# Designing a minibinder against a bacterial DNA repair methyltransferase

The target is a bacterial methylated-DNA--protein-cysteine methyltransferase, or possibly one domain of it. Such proteins repair DNA by transferring a stray methyl group onto one of their own cysteines.

Target sequence: MSAIYDSPIGPLTLASDGKALIQVEFEGGRYPLSQYELGNDKIIDQARRELDLYFAGKLRDFKVKVAPQGTEFQRKAWAALQTIPYGETRSYAQQAKAIGSPKATRAIGAANGRNPIPVIIPCHRVIGANGSLTGFGGGMERKQILLELEQGGNLLARAS

Starting binder, 82 residues: MRKYEINVIAAETLSGRWRAMSAVLSDERRRIPRRLVDPRYVVGLSDHVAFYMVVGDTREDAARKAFAVADRTVARLRAAAQ

The site brings together the target's N-terminal segment (Y5 to P8), a helix and loop (D52 to K58), and a late helix running into the C-terminal strand (Q144 to S160). The binder meets it mainly with a four-stranded sheet. All structures and binding effects described here are predicted by computation, and none has been measured.

Each variant makes one or more swaps in the template, meaning the best design so far, and is compared with it.

## The binder's sheet face and its surroundings

With A23L, the modelled interface deteriorates sharply. The binder's A23, on its second strand, rests against the target's A56, whereas the leucine variant finds no reliable placement. Two alanines can approach very closely, and a leucine probably holds the surfaces apart.

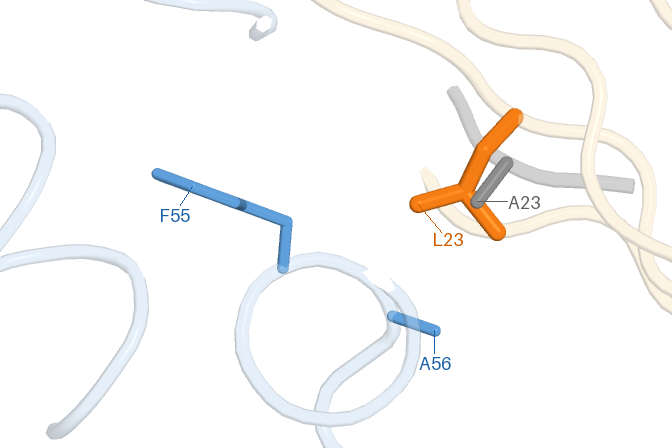
A23L near the target's F55 and A56, with the old side chain in gray, the new one in orange and target residues in blue. Only one of the repeated predictions is pictured each time, with dashes for its possible hydrogen bonds; the text goes by what most predictions agree on, which may be fewer bonds.

R29D is more likely to bind, by the model, and becomes the template. Neither residue at this binder loop position touches the target consistently. Contacts appear elsewhere: the binder's L14 packs against the target's Q144, while its R34 forms a salt bridge, and its L45 backbone a hydrogen bond, with the target's D6. The charge reversal may act indirectly, by altering the loop or the binder's approach.

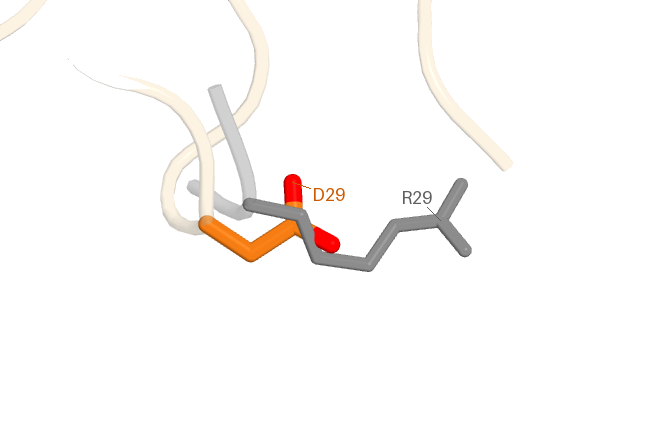
R29D, with the old binder laid onto the new pose and no target residue close enough to draw.

A63R makes the modelled interface much worse. In the binder's helix, both alanine and arginine only graze the target's L155. The binder's I6 and N7 gain some packing, but its Y4, I6 and V8 lose backbone hydrogen bonds to the target's S160, R158 and L155. The long arginine may disturb this pairing of strands.

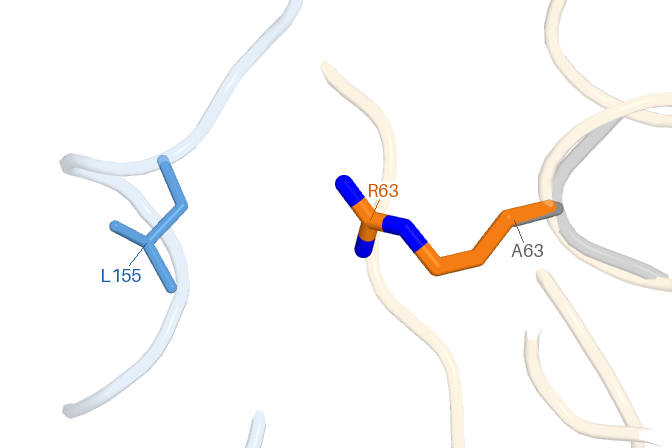
A63R beside the target's L155, with the old binder laid onto the new pose.

After E12P, the modelled interface deteriorates. This position on the binder's first strand hardly reaches the target's E148 either way, so contacts do not explain the result. Proline lacks a backbone NH and restricts the chain's shape, which could distort the strand.

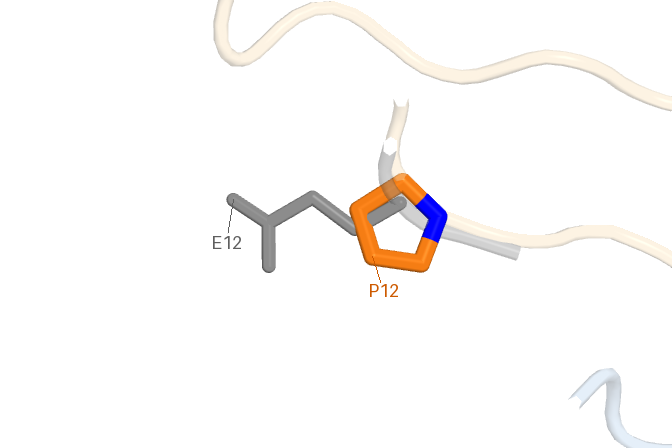
E12P, with no target residue close enough to draw.

## Charged and polar contacts around the sheet

R19Q is far less likely to bind, by the model. From the binder's second strand, R19 lies against the target's I145 and E148 and forms a salt bridge with E148. With glutamine, no dependable pose emerges. Arginine offers both a long stem for packing and a positive tip, and the shorter, neutral amide apparently cannot stand in for it.

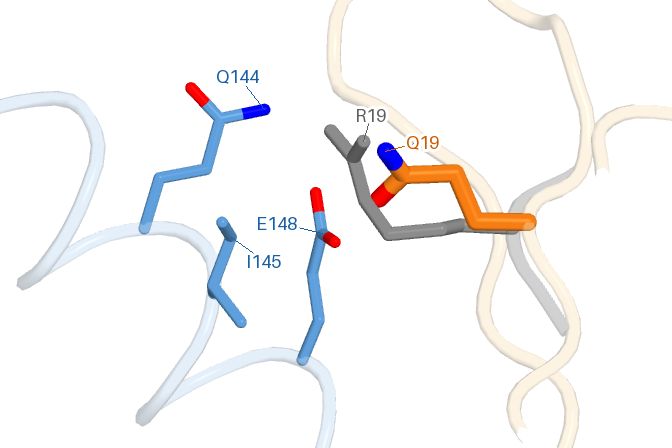
R19Q near the target's Q144, I145 and E148, with the variant laid onto the earlier design's pose.

A11R+R19Q+D71E also brings a steep deterioration in the modelled interface. In the template, the binder's A11 and R19 both meet the target's E148, and D71 in the binder's helix forms a salt bridge with the target's R158. The variant cannot be placed with confidence. Since R19Q does that by itself, we learn little about the other swaps, except that together they do not rescue it.

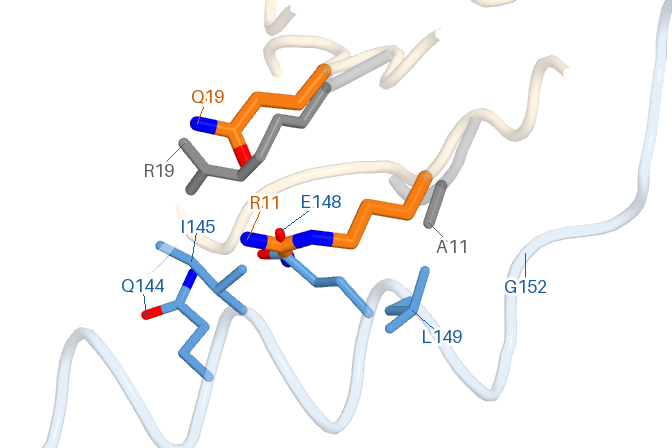
A11R and R19Q near the target's I145, E148 and L149, with the variant laid onto the earlier design's pose.

For N7S+R19M+R78W, binding is much less likely, by the model. On the binder's first strand, S7 keeps the asparagine's hydrogen bond to the backbone of the target's A56 but loses the one to N154. In the helix, W78 still bonds to the target's S160 and adds packing there. M19 has no lasting target contact, and the binder's R34 and L45 release the target's D6. Losing arginine 19 is a plausible cause, though it is not isolated here.

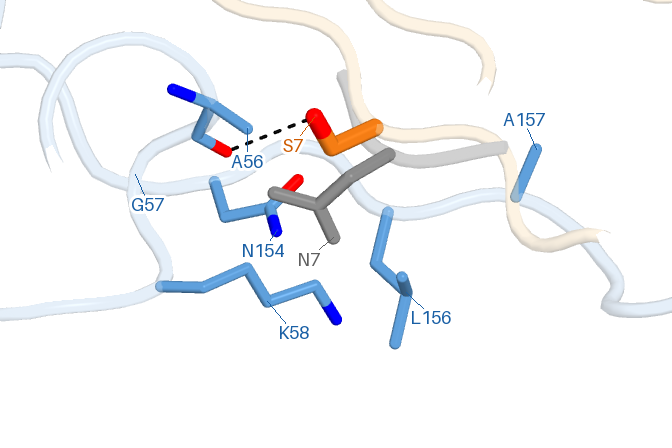
N7S near the target's A56, K58 and N154.

The modelled interface deteriorates greatly with E5K+S46A+F67A, and the pose becomes uncertain. The binder's E5 had a salt bridge with the target's K58, its S46 a hydrogen bond to the target's D52, and its F67 packing against the target's L156. The swaps set like charges together, remove a hydroxyl and delete a large hydrophobic ring. Any of these could be responsible.

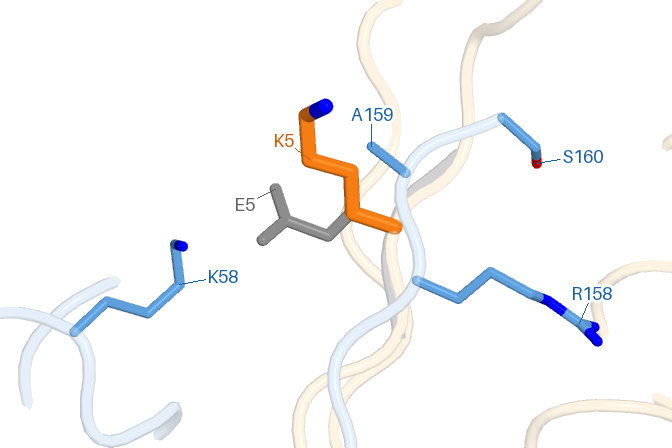
E5K near the target's K58, R158 and A159, with the variant laid onto the earlier design's pose.

## The binder's first strand

With I9T, the modelled interface improves greatly, and this variant becomes the template. The binder's I9 packs against the target's G57 and G152, while T9 lightly brushes A56, G57, L149, G153 and N154. Glycine-rich surfaces expose polar backbone, so a smaller, more polar side chain may settle here more easily than isoleucine. Threonine also keeps the branched shape that suits a strand.

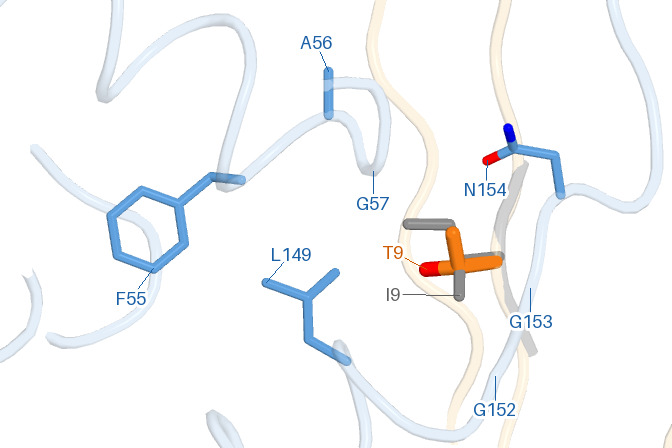
I9T among the target's A56, G57, L149, G152, G153 and N154.

E5T+A11R+L25V is far less likely to bind, by the model, and yields no trustworthy pose. In the template, the binder's E5 pairs with the target's K58, its L25 covers the target's A56 and K58, and its A11 sits against the target's E148. Threonine removes the charge, valine shortens the cover and arginine may crowd a close contact, but their effects cannot be separated.

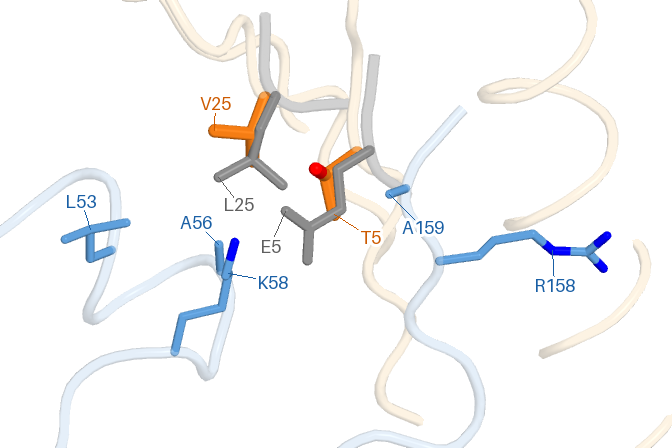
E5T and L25V near the target's L53, A56 and K58.

## The rims of the site and the patch between them

G44S causes a large deterioration in the modelled interface. On the binder's third strand, G44 scarcely touches the target's D6 and S7. Serine packs against both and against P8, but the binder's neighbouring L45 loses its backbone-to-backbone hydrogen bond with the target's D6. Even a small side chain may keep these chains from lying close, so added contact need not mean a better fit.

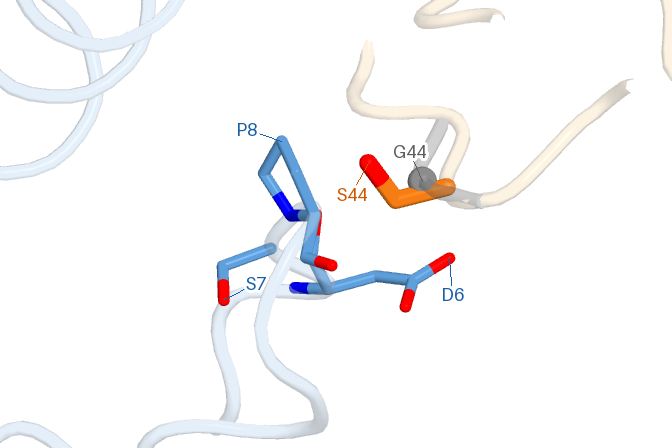
G44S beside the target's D6, S7 and P8.

L14A leaves the modelled interface essentially unchanged, and the template stays. In a binder loop at the opposite rim, L14 packs against the target's Q144, which alanine only skims. That peripheral contact seems to contribute little.

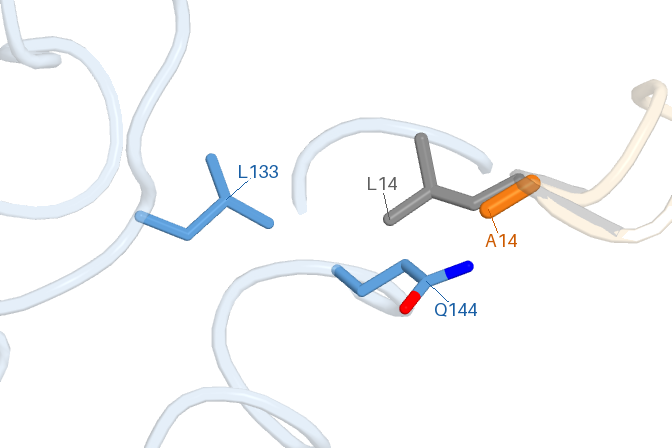
L14A near the target's L133 and Q144.

E12Q+W18Y+S46T improves the modelled interface, and all three swaps pass into the template. The binder's Q12 still only grazes the target's E148, and position 18 has no regular target contact before or after. T46 keeps the serine's hydrogen bond to the target's D52 and adds packing against Y5 and D52. Meanwhile, the binder's N7 loses its bond to the target's A56, and its L45 the backbone-to-backbone bond with the target's D6. Threonine's extra methyl could help, as could removing a negative charge near E148, but neither is tested alone.

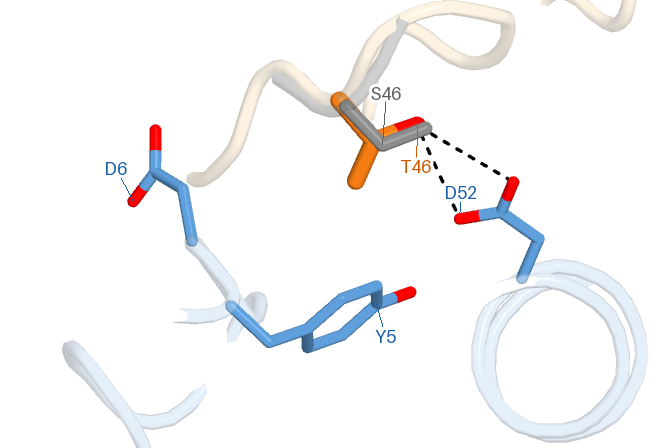
S46T beside the target's Y5, D6 and D52.

G44N is much less likely to bind, by the model. Unlike glycine, the binder's N44 packs against the target's D6 and S7 and bonds to the D6 backbone. However, the binder's R34 and L45 lose their holds on D6, and its N7 trades packing on the target's K58 for a bond to A56. Serine and asparagine both fare badly, suggesting that this position needs glycine's small size or backbone freedom.

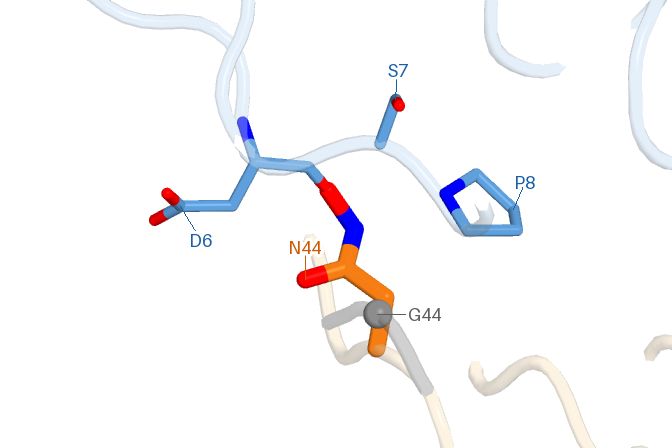
G44N beside the target's D6, S7 and P8.

With F51M, the modelled interface deteriorates markedly. From the binder's fourth strand, F51 spans the target's P8, D52, F55 and A56, but methionine reaches only P8 and F55. Elsewhere, the binder's T9 loses packing against the target's L149, although its N7 regains the bond to A56. A broad, rigid ring probably fills this largely hydrophobic patch better than a narrow, flexible chain.

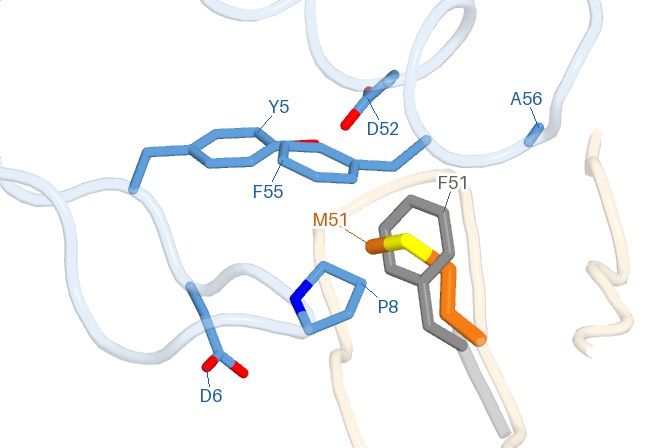
F51M against the target's P8, D52, F55 and A56.

## Along the target's C-terminal segment

K3M+V8I+M21L is about as likely to bind as the template, by the model, and is not carried forward. The binder's M3 gives up the lysine's contacts with the target's S160. Its I8 keeps a backbone bond to the target's L155 and packs there instead of on L156, while its L21 meets the target's P8 as methionine did. The binder's Y4 and I6 lose backbone bonds, and its R59 gains a hydrogen bond to the target's G152. The strand pairing apparently can loosen, so that alone may not explain the A63R result.

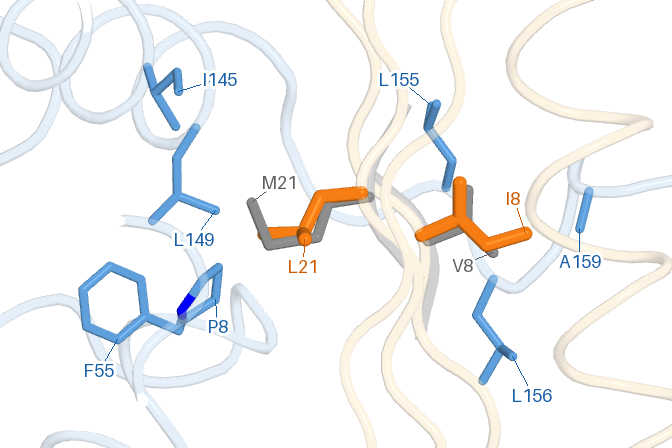
V8I and M21L near the target's P8, F55, L155 and L156.

T9N makes no appreciable difference to the modelled interface, so threonine stays. The binder's T9 now packs against the target's L149, G152 and G153. Asparagine keeps much of this and adds hydrogen bonds to the L149 and G153 backbones, while the binder's R59 bonds to the target's G152. The result fits a preference for compact polar residues here, with the new bonds perhaps only repaying the cost of taking an amide out of water.

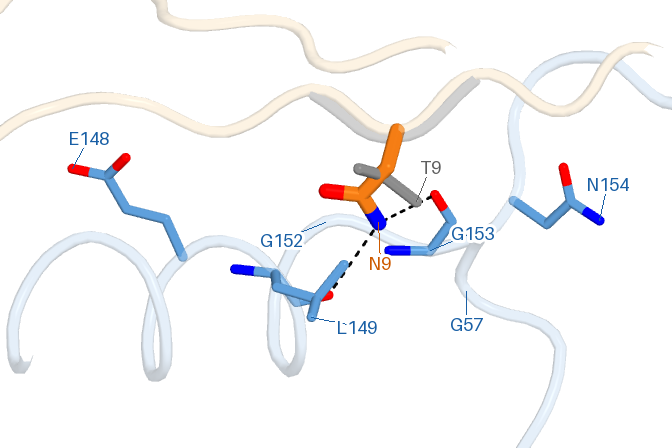
T9N near the target's L149, G152 and G153.

Finally, K3Y+I6M+L45A is far less likely to bind, by the model. The binder's Y3 hardly reaches the target's S160, to which K3 was bonded. Its M6 and A45 keep their backbone bonds to the target's R158 and D6, respectively. The binder's N7 regains its bond to the target's A56, but its E5, V8 and T9 lose packing on the target's K58, L156 and L149. The first strand seems less well seated, though no single swap can be blamed.

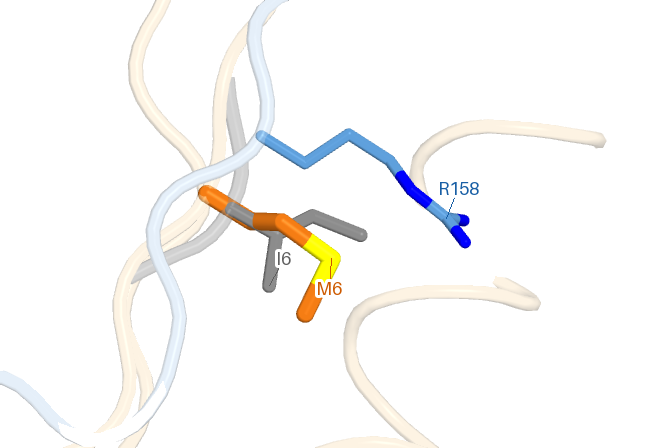
I6M beside the target's R158.

## The whole interface

The best design carries I9T+E12Q+W18Y+R29D+S46T. By the model, it is far more likely to bind than the starting binder, and its interface is predicted with confidence.

Final sequence: MRKYEINVTAAQTLSGRYRAMSAVLSDEDRRIPRRLVDPRYVVGLTDHVAFYMVVGDTREDAARKAFAVADRTVARLRAAAQ

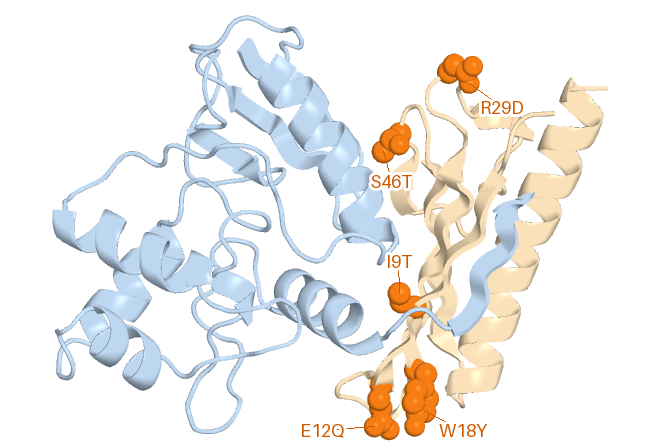
The final complex, with the target in pale blue, the binder in pale orange and side chains that differ from the start as orange spheres.

The predictions favor a binder whose first strand pairs with the target's L155 to S160, and whose sheet fits closely over the rest of the site. On the binder, they favor an aromatic ring at 51 over the target's P8, F55 and A56, and arginine at 19 against the target's I145 and E148. Position 9 does best with a compact polar residue, threonine or asparagine, beside the target's G152 and G153.

Less certain, because they change only alongside other swaps, are the binder's E5 and D71, which complement the target's K58 and R158, its T46 hydroxyl at the target's D52, and its F67 against the target's L156. Aspartate at binder position 29 is favored despite having no consistent target contact.

The predictions argue against added bulk at the binder's A23, G44 and A63, proline at 12, and loss of the ring at 51 or the arginine at 19. Where the surfaces already lie close, they favor keeping side chains small, even when a larger one makes new contacts.